# Changes to a minibinder against the lipoprotein Blc

The target is the outer membrane lipoprotein Blc from Bacteroidota.

Target sequence: MDTKKLLIGGGLLLGAAALAYRQLKTIPSGVKAVRPFDVSKFLGEWYEAARFDYLFEKHVDYATAEYSLNDDGSIKVVNRGYNYKKKKQVEAVGRAVFAGDEDEARLKVSFWGPFYSGYNVIAIDDKYKYALVCGRNRHYLWILSRDKNMPDDIAKSYMEKAEQLGFDTSKLIWTTYN

Starting binder: MTKDEVESEIFTLKQGMNIVYDIFRDLIIYAENKGDPKLLKSVLDQLAAVSKIMFDRLDELEGML

The predicted pose of the binder on its target:
């Protein structure tokens, strides 16, 4: 990405109204992010046990996410996966910031330009091993695990919570690890 | 840039395209709920401009493969 073209065409030229609108809508109505949340326990690598498939991420398997702190206190996001159609490993680097208080797991993430999407931890266990994550609306849902094999009872519990919150869990695509 | 680096940049750009698409979906709901047409037009104009930049970058990256 040409940084000069991004700055000219990006948020500095697009006006405050578009940025304000995007910042005000980061979580679906009626959904609450986990609180209290300790981001330091959330850092490190997560396997993507399941996700909703969406328009621009088809053909990617074995997805992982890695979270670390940047020097400015924002969160570095590294999403990796295997594009099985192109037979190549791929990586996307993004940046996350809290949308509100730092003890609430309601964040916004950007991978390109001035646009952010919602990233909300809506269920997590006491040891930060399994997480249910949603986007800014009910079209985005992820189940994350520190382990390649997620316990069935926890997976069922997270699917039940997602259904109660209005997500269609039949759309989840599950990763099988060998 | 290696071919592997080009593919990862395309993947990054696609993550951005997913975000842009998500904003369009919210704008449809905003319009259906009789939202402010001046704000709607302003955001749509910005998204159109950014979408052109994203397509130009995608074309550039594909030329490197």
């Amino acid at each position: 990405m040409d940084t000069k073209k991004l700055l000219i065409g990006g948020g500095l030229l697009l006006g405050a109204a578009a940025l304000a609108y995007r910042q005000l809508k980061t979580i679906p109505s009626g959904v609450k992010a986990v609180r209290p949340f300790d981001v330091s326990k959330f850092l490190g690598e997560w396997y993507e046990a399941a996700r909703f498939d969406y328009l621009f991420e088809k053909h990617v398997d074995y997805a992982t996410a890695e979270y670390s702190l940047n020097d400015d206190g924002s969160i570095k996001v590294v999403n990796r996966g295997y594009n099985y159609k192109k037979k190549k490993q791929v990586e996307a680097v993004g940046r996350a910031v809290f949308a509100g208080d730092e003890d609430e797991a309601r964040l916004k993430v950007s991978f390109w330009g001035p646009f952010y999407s919602g990233y909300n931890v809506i269920a997590i266990d006491d040891k930060y091993k399994y997480a249910l994550v949603c986007g800014r609306n009910r079209h985005y849902l992820w189940i994350l695990s520190r382990d390649k094999n997620m316990p069935d009872d926890i997976a069922k519990s997270y699917m039940e919570k997602a259904e109660q919150l209005g997500f269609d869990t039949s759309k989840l695509i599950w990763t099988t690890y060998n | 840039m290696t071919k592997d680096e080009v593919e990862s940049e395309i993947f990054t750009l696609k993550q951005g395209m997913n975000i842009v698409y998500d904003i369009f979906r919210d704008l449809i709901i905003y319009a259906e709920n009789k939202g402010d047409p001046k704000l709607l037009k302003s955001v749509l104009d910005q998204l159109a401009a950014v979408s052109k930049i994203m397509f130009d970058r995608l074309d550039e990256l594909e030329g490197m493969l």

All structures and binding outcomes here are computed predictions, with no experimental measurement behind them.

1. The E7K and R25L variant is predicted to bind the target worse than its parent, the starting design. In the parent's first helix, E7 lies against target K86 and K88 and forms a salt bridge with K86, while R25 hydrogen-bonds to target H139. A lysine could repel those lysines, and leucine cannot make the hydrogen bond. The variant has no reliable model of the complex, though, and either change could be responsible. Neither is kept.

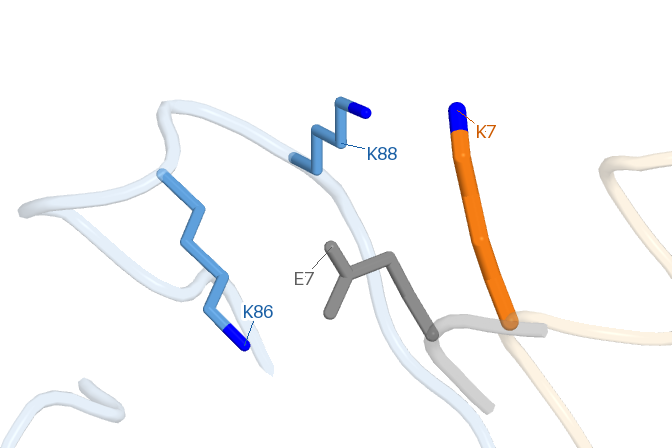
E7K beside target K86 and K88, with the old side chain in gray, the new one in orange and target residues in blue. Throughout, dashed lines are the polar contacts of just the one model drawn; a bond that most other predictions lack is treated as absent in the text.

2. With E7N, the binder is expected to hold the target about as well as the parent does. Its placement is uncertain, but asparagine cannot form a salt bridge, so the charge pair with target K86 looks dispensable. The parent stays.

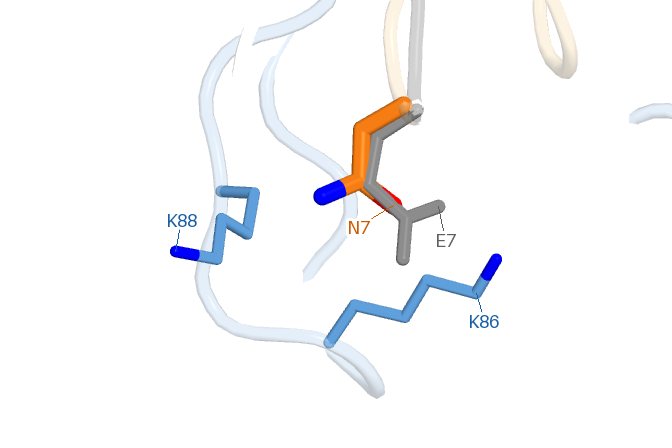
E7N beside target K86 and K88.

3. For binding to the target, N18K with D22H is predicted to be detrimental. Binder N18 hydrogen-bonds to the backbone of target F56, and D22 pairs with target R136 and hydrogen-bonds to N137. The changes disturb two polar anchors in the middle of the first helix, which plausibly explains the loss, although the new side chains cannot be placed with confidence. Both are dropped.

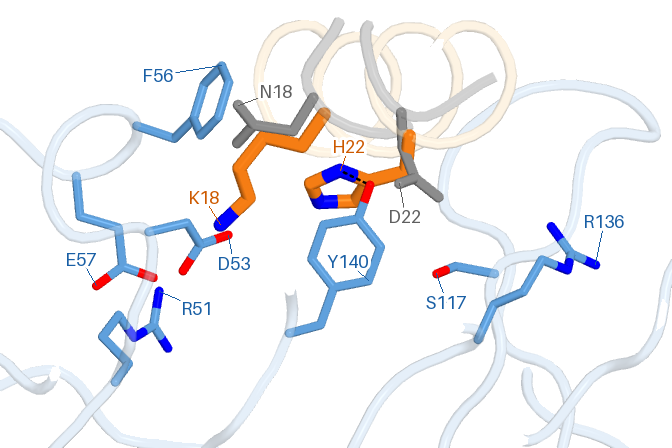
N18K and D22H near target F56, R136 and Y140.

4. With E7Q and S8H, predicted binding stays put. In the parent, S8 hydrogen-bonds to the backbone of E91, on a target strand. The variant's geometry is unresolved, but a neutral amide again seems acceptable at binder position 7. The parent is unchanged.

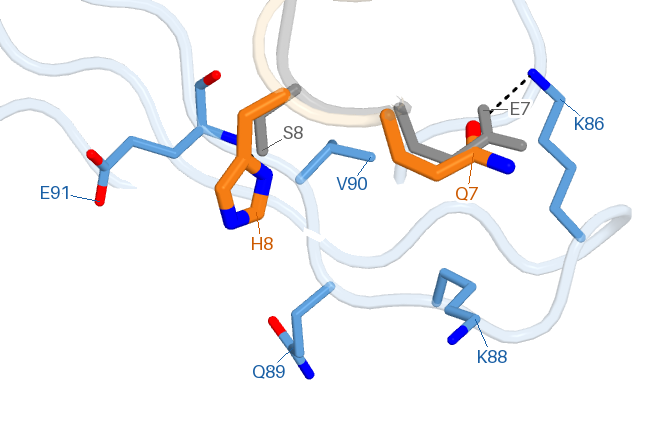
E7Q and S8H near target K86, K88 and E91.

5. If S8K is introduced, binding is expected to stay about the same. Lysine might pair with target E91, but there is no dependable model to show it and no apparent benefit. Serine remains.

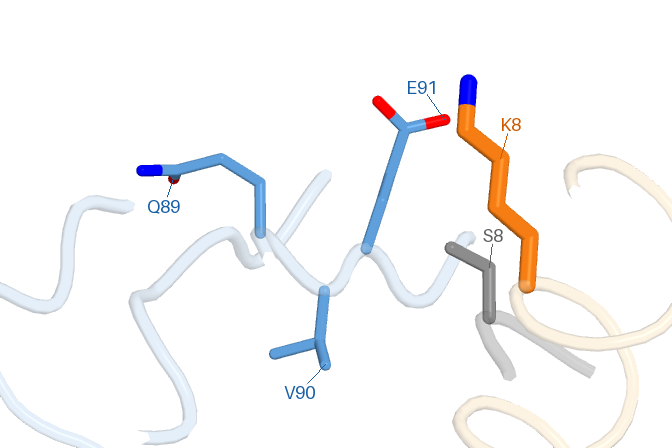
S8K beside target Q89, V90 and E91.

6. The Q46S and V50T variant probably binds better, according to the prediction. Both positions lie on the binder's second helix. Q46 hydrogen-bonds to the backbone of target L14, whereas the shorter serine lightly contacts target A17 and F115. Threonine, close to valine in shape, keeps position 50 against target W112 and F115. Binder Y30 also gains contact with target L24. A smaller residue at 46 may let the binder settle closer, but the two effects cannot be separated. This design becomes the parent.

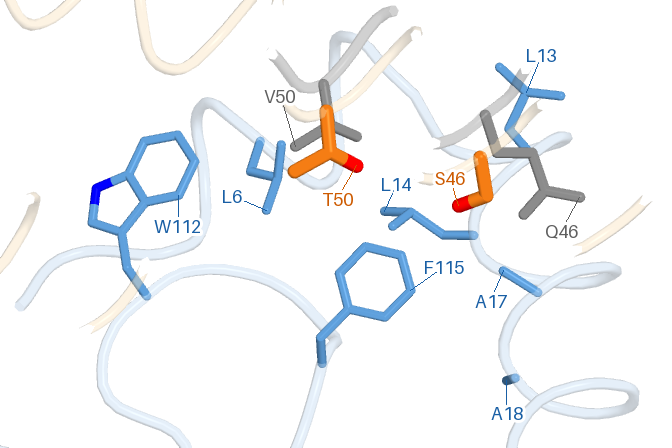
Q46S and V50T near target L14, A17, W112 and F115.

7. With M54Q, the modelled binder grips the target more tightly. Glutamine rests on target W112 just as methionine does, so the local contacts do not explain the gain. Elsewhere, binder N18 trades its hydrogen bond to the target F56 backbone for one to Y140, and binder I53 reaches target L7. The change is carried forward.

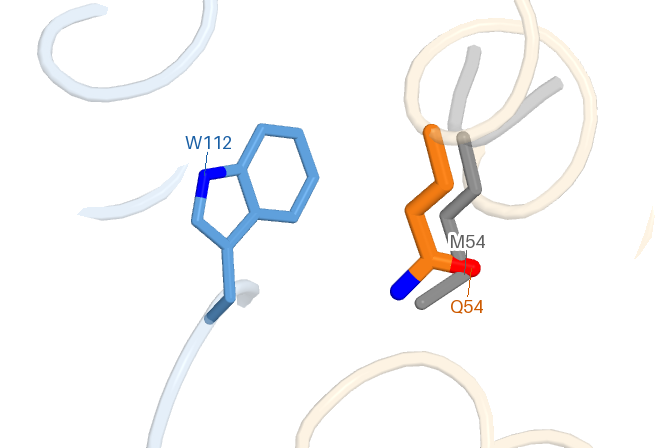
M54Q beside target W112.

8. For binding, S8R is predicted to be unfavorable. Arginine touches target E91 but loses serine's hydrogen bond to its backbone. Nearby salt bridges shift too: binder D4 lets go of target K88, and binder E7 moves from K86 to K88. These losses may matter, but histidine and lysine were tolerated in an earlier parent, so size or charge alone is not the explanation. S8 is retained.

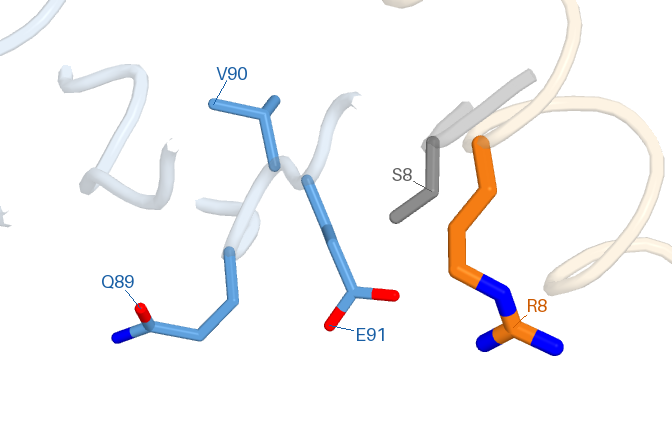
S8R beside target Q89, V90 and E91.

9. With N18M, computed binding goes down. Methionine spreads across target Y54, L55, F56 and Y140 but cannot reproduce asparagine's hydrogen bond to Y140. Although binder D22 picks up a bond to that tyrosine, the site appears to favor a compact polar group over extra hydrophobic contact. The parent stands.

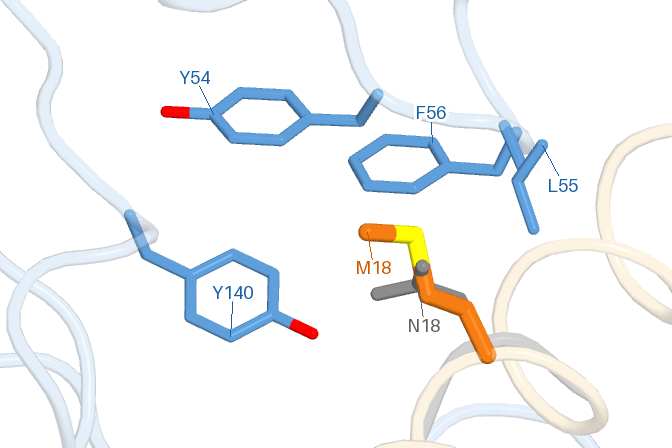
N18M among target Y54, L55, F56 and Y140.

10. If N18Y and S46Y are introduced, binding is predicted to weaken sharply. Binder Y18 touches the same target residues as the methionine, again without the hydrogen bond, and Y46 presses on target A17 and F115, which serine only grazes. Binder I19 loses target Y116, and binder R57 loses W112. The two rings may hold the binder away from the surface, though their shares of the loss are unknown. Neither is kept.

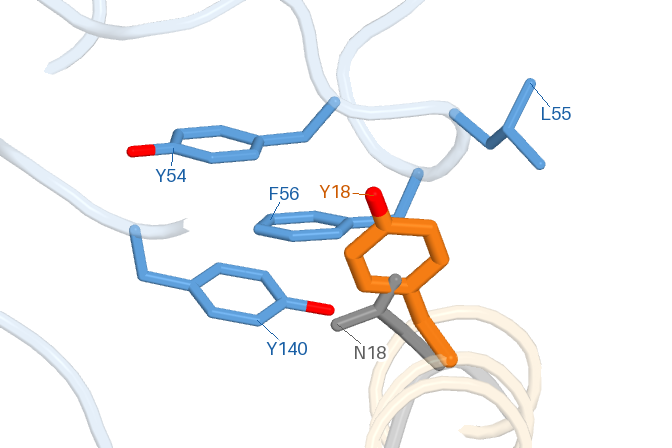
N18Y among target Y54, L55, F56 and Y140.

11. The I23T and I53E variant is predicted to bind far better. Binder I23 sits against target Y21 and F115; threonine keeps the Y21 contact and adds a hydrogen bond to target R136. On the second helix, glutamate at 53 keeps isoleucine's contact with target W112 and exchanges target T3 and L7 for G10. Binder N18 also leaves Y140 to hydrogen-bond to the target L55 backbone, and binder M17 regains target F56. The gain may come from the new polar contacts or this wider reseating, and belongs to the pair. Both changes enter the parent.

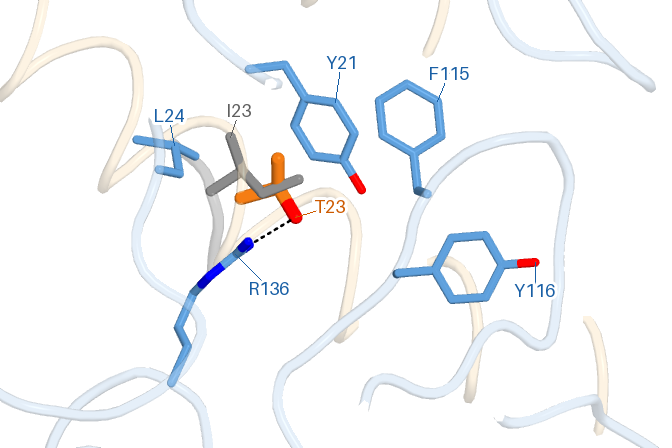
I23T near target Y21, F115 and R136.

12. With I19V and Q54L, the binder is expected to hold the target much as the parent does. Valine keeps isoleucine's contacts with target F115, Y116 and S117, and leucine replaces glutamine against target W112. With the same partners retained, both positions seem to allow some latitude. The parent is kept.

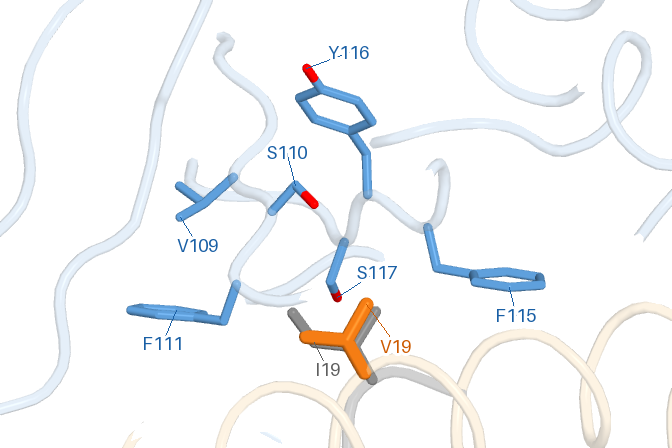
I19V near target F115, Y116 and S117.

13. For binding, D22E with L39A is predicted to be strongly detrimental. The longer acid still touches target Y140 but hydrogen-bonds to S117 instead of N137. On the second helix, L39 covers target A16 and A20, while alanine reaches only A20. Binder K14 and M17 also lose target F56. A displaced polar anchor, thinner hydrophobic packing or both could account for this. The changes are discarded.

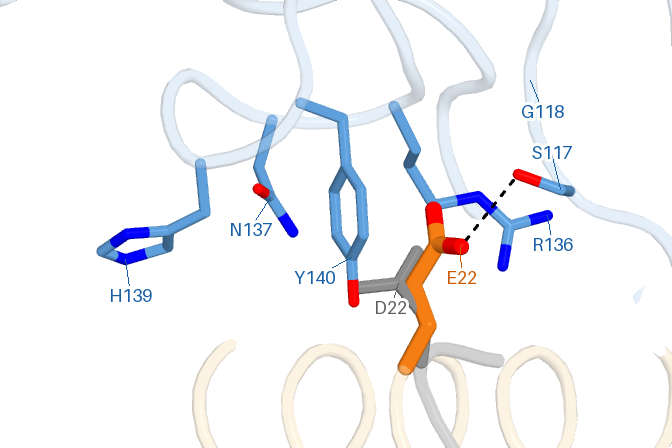
D22E near target S117, N137 and Y140.

14. With T50K and E53D, predicted binding falls steeply. Lysine adds target P114 to threonine's contacts with W112 and F115, but brings a charge to an aromatic patch. The shorter aspartate keeps target W112 and loses G10. Binder V20 comes off W112, and binder N18 gives up its backbone bonds to target L55 and F56 for one to Y140, suggesting that the whole binder shifts. The parent stays.

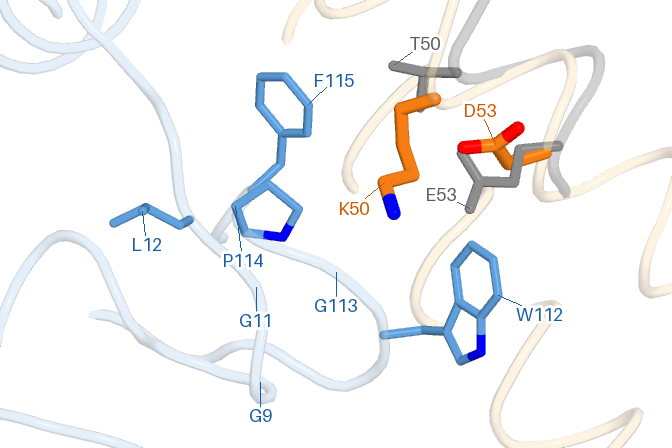
T50K and E53D near target W112, P114 and F115.

15. If S8N and F24Y are introduced, binding is expected to improve. Asparagine preserves serine's hydrogen bond to the target E91 backbone and adds packing against that residue. Tyrosine at 24 keeps phenylalanine's contact with target F115 but loses target L13. Binder T23 exchanges its bond to target R136 for contact with F115, and binder F55 reaches target F56. The added packing may be what helps, though neither change is tested alone. Both are kept.

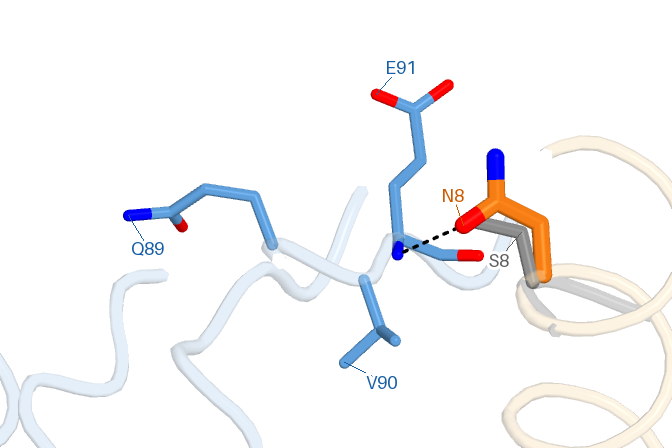
S8N beside target Q89, V90 and E91.

This last design is the best overall. It carries S8N, I23T, F24Y, Q46S, V50T, I53E and M54Q, has a confidently modelled interface, and is predicted to bind far better than the start.

Final binder: MTKDEVENEIFTLKQGMNIVYDTYRDLIIYAENKGDPKLLKSVLDSLAATSKEQFDRLDELEGML

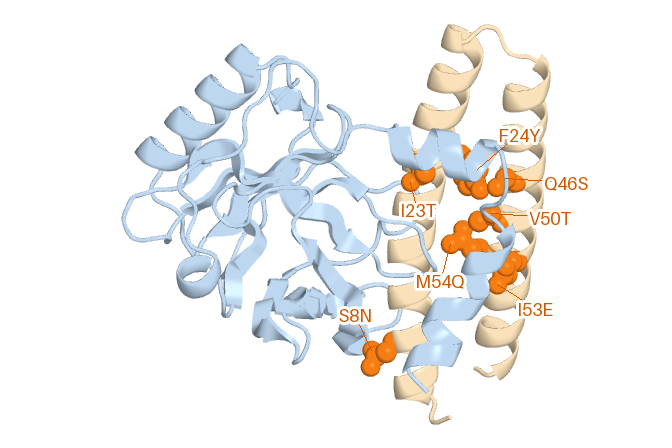
The final complex, with the target in pale blue, the binder in pale orange and the side chains that differ from the start as orange spheres.

Against this target, the predictions favor a binder that covers the aromatic patch at W112 and F115 with mostly modest side chains. Binder L13, I19, V20 and Y24 supply hydrophobic contact there, joined by the polar T23, T50, E53 and Q54. Binder F11 rests on the target strand at V90 to A92, while binder L27, Y30 and L39 cover the target helix around A20, although several of these positions were never varied.

The favored polar anchors are short: asparagine at binder position 18 for the target L55 and F56 backbone, aspartate at 22 for target N137, and serine or asparagine at 8 for the target E91 backbone. Position 46 does best with a small residue, and position 7 seems not to need its charge.

The clearest changes to avoid are methionine at 18 and arginine at 8, each predicted to weaken binding on its own. Tyrosine at 18 or 46, lysine at 7, 18 or 50, replacing D22 or R25, and shortening L39 or E53 are also suspect, but each was seen only alongside another change.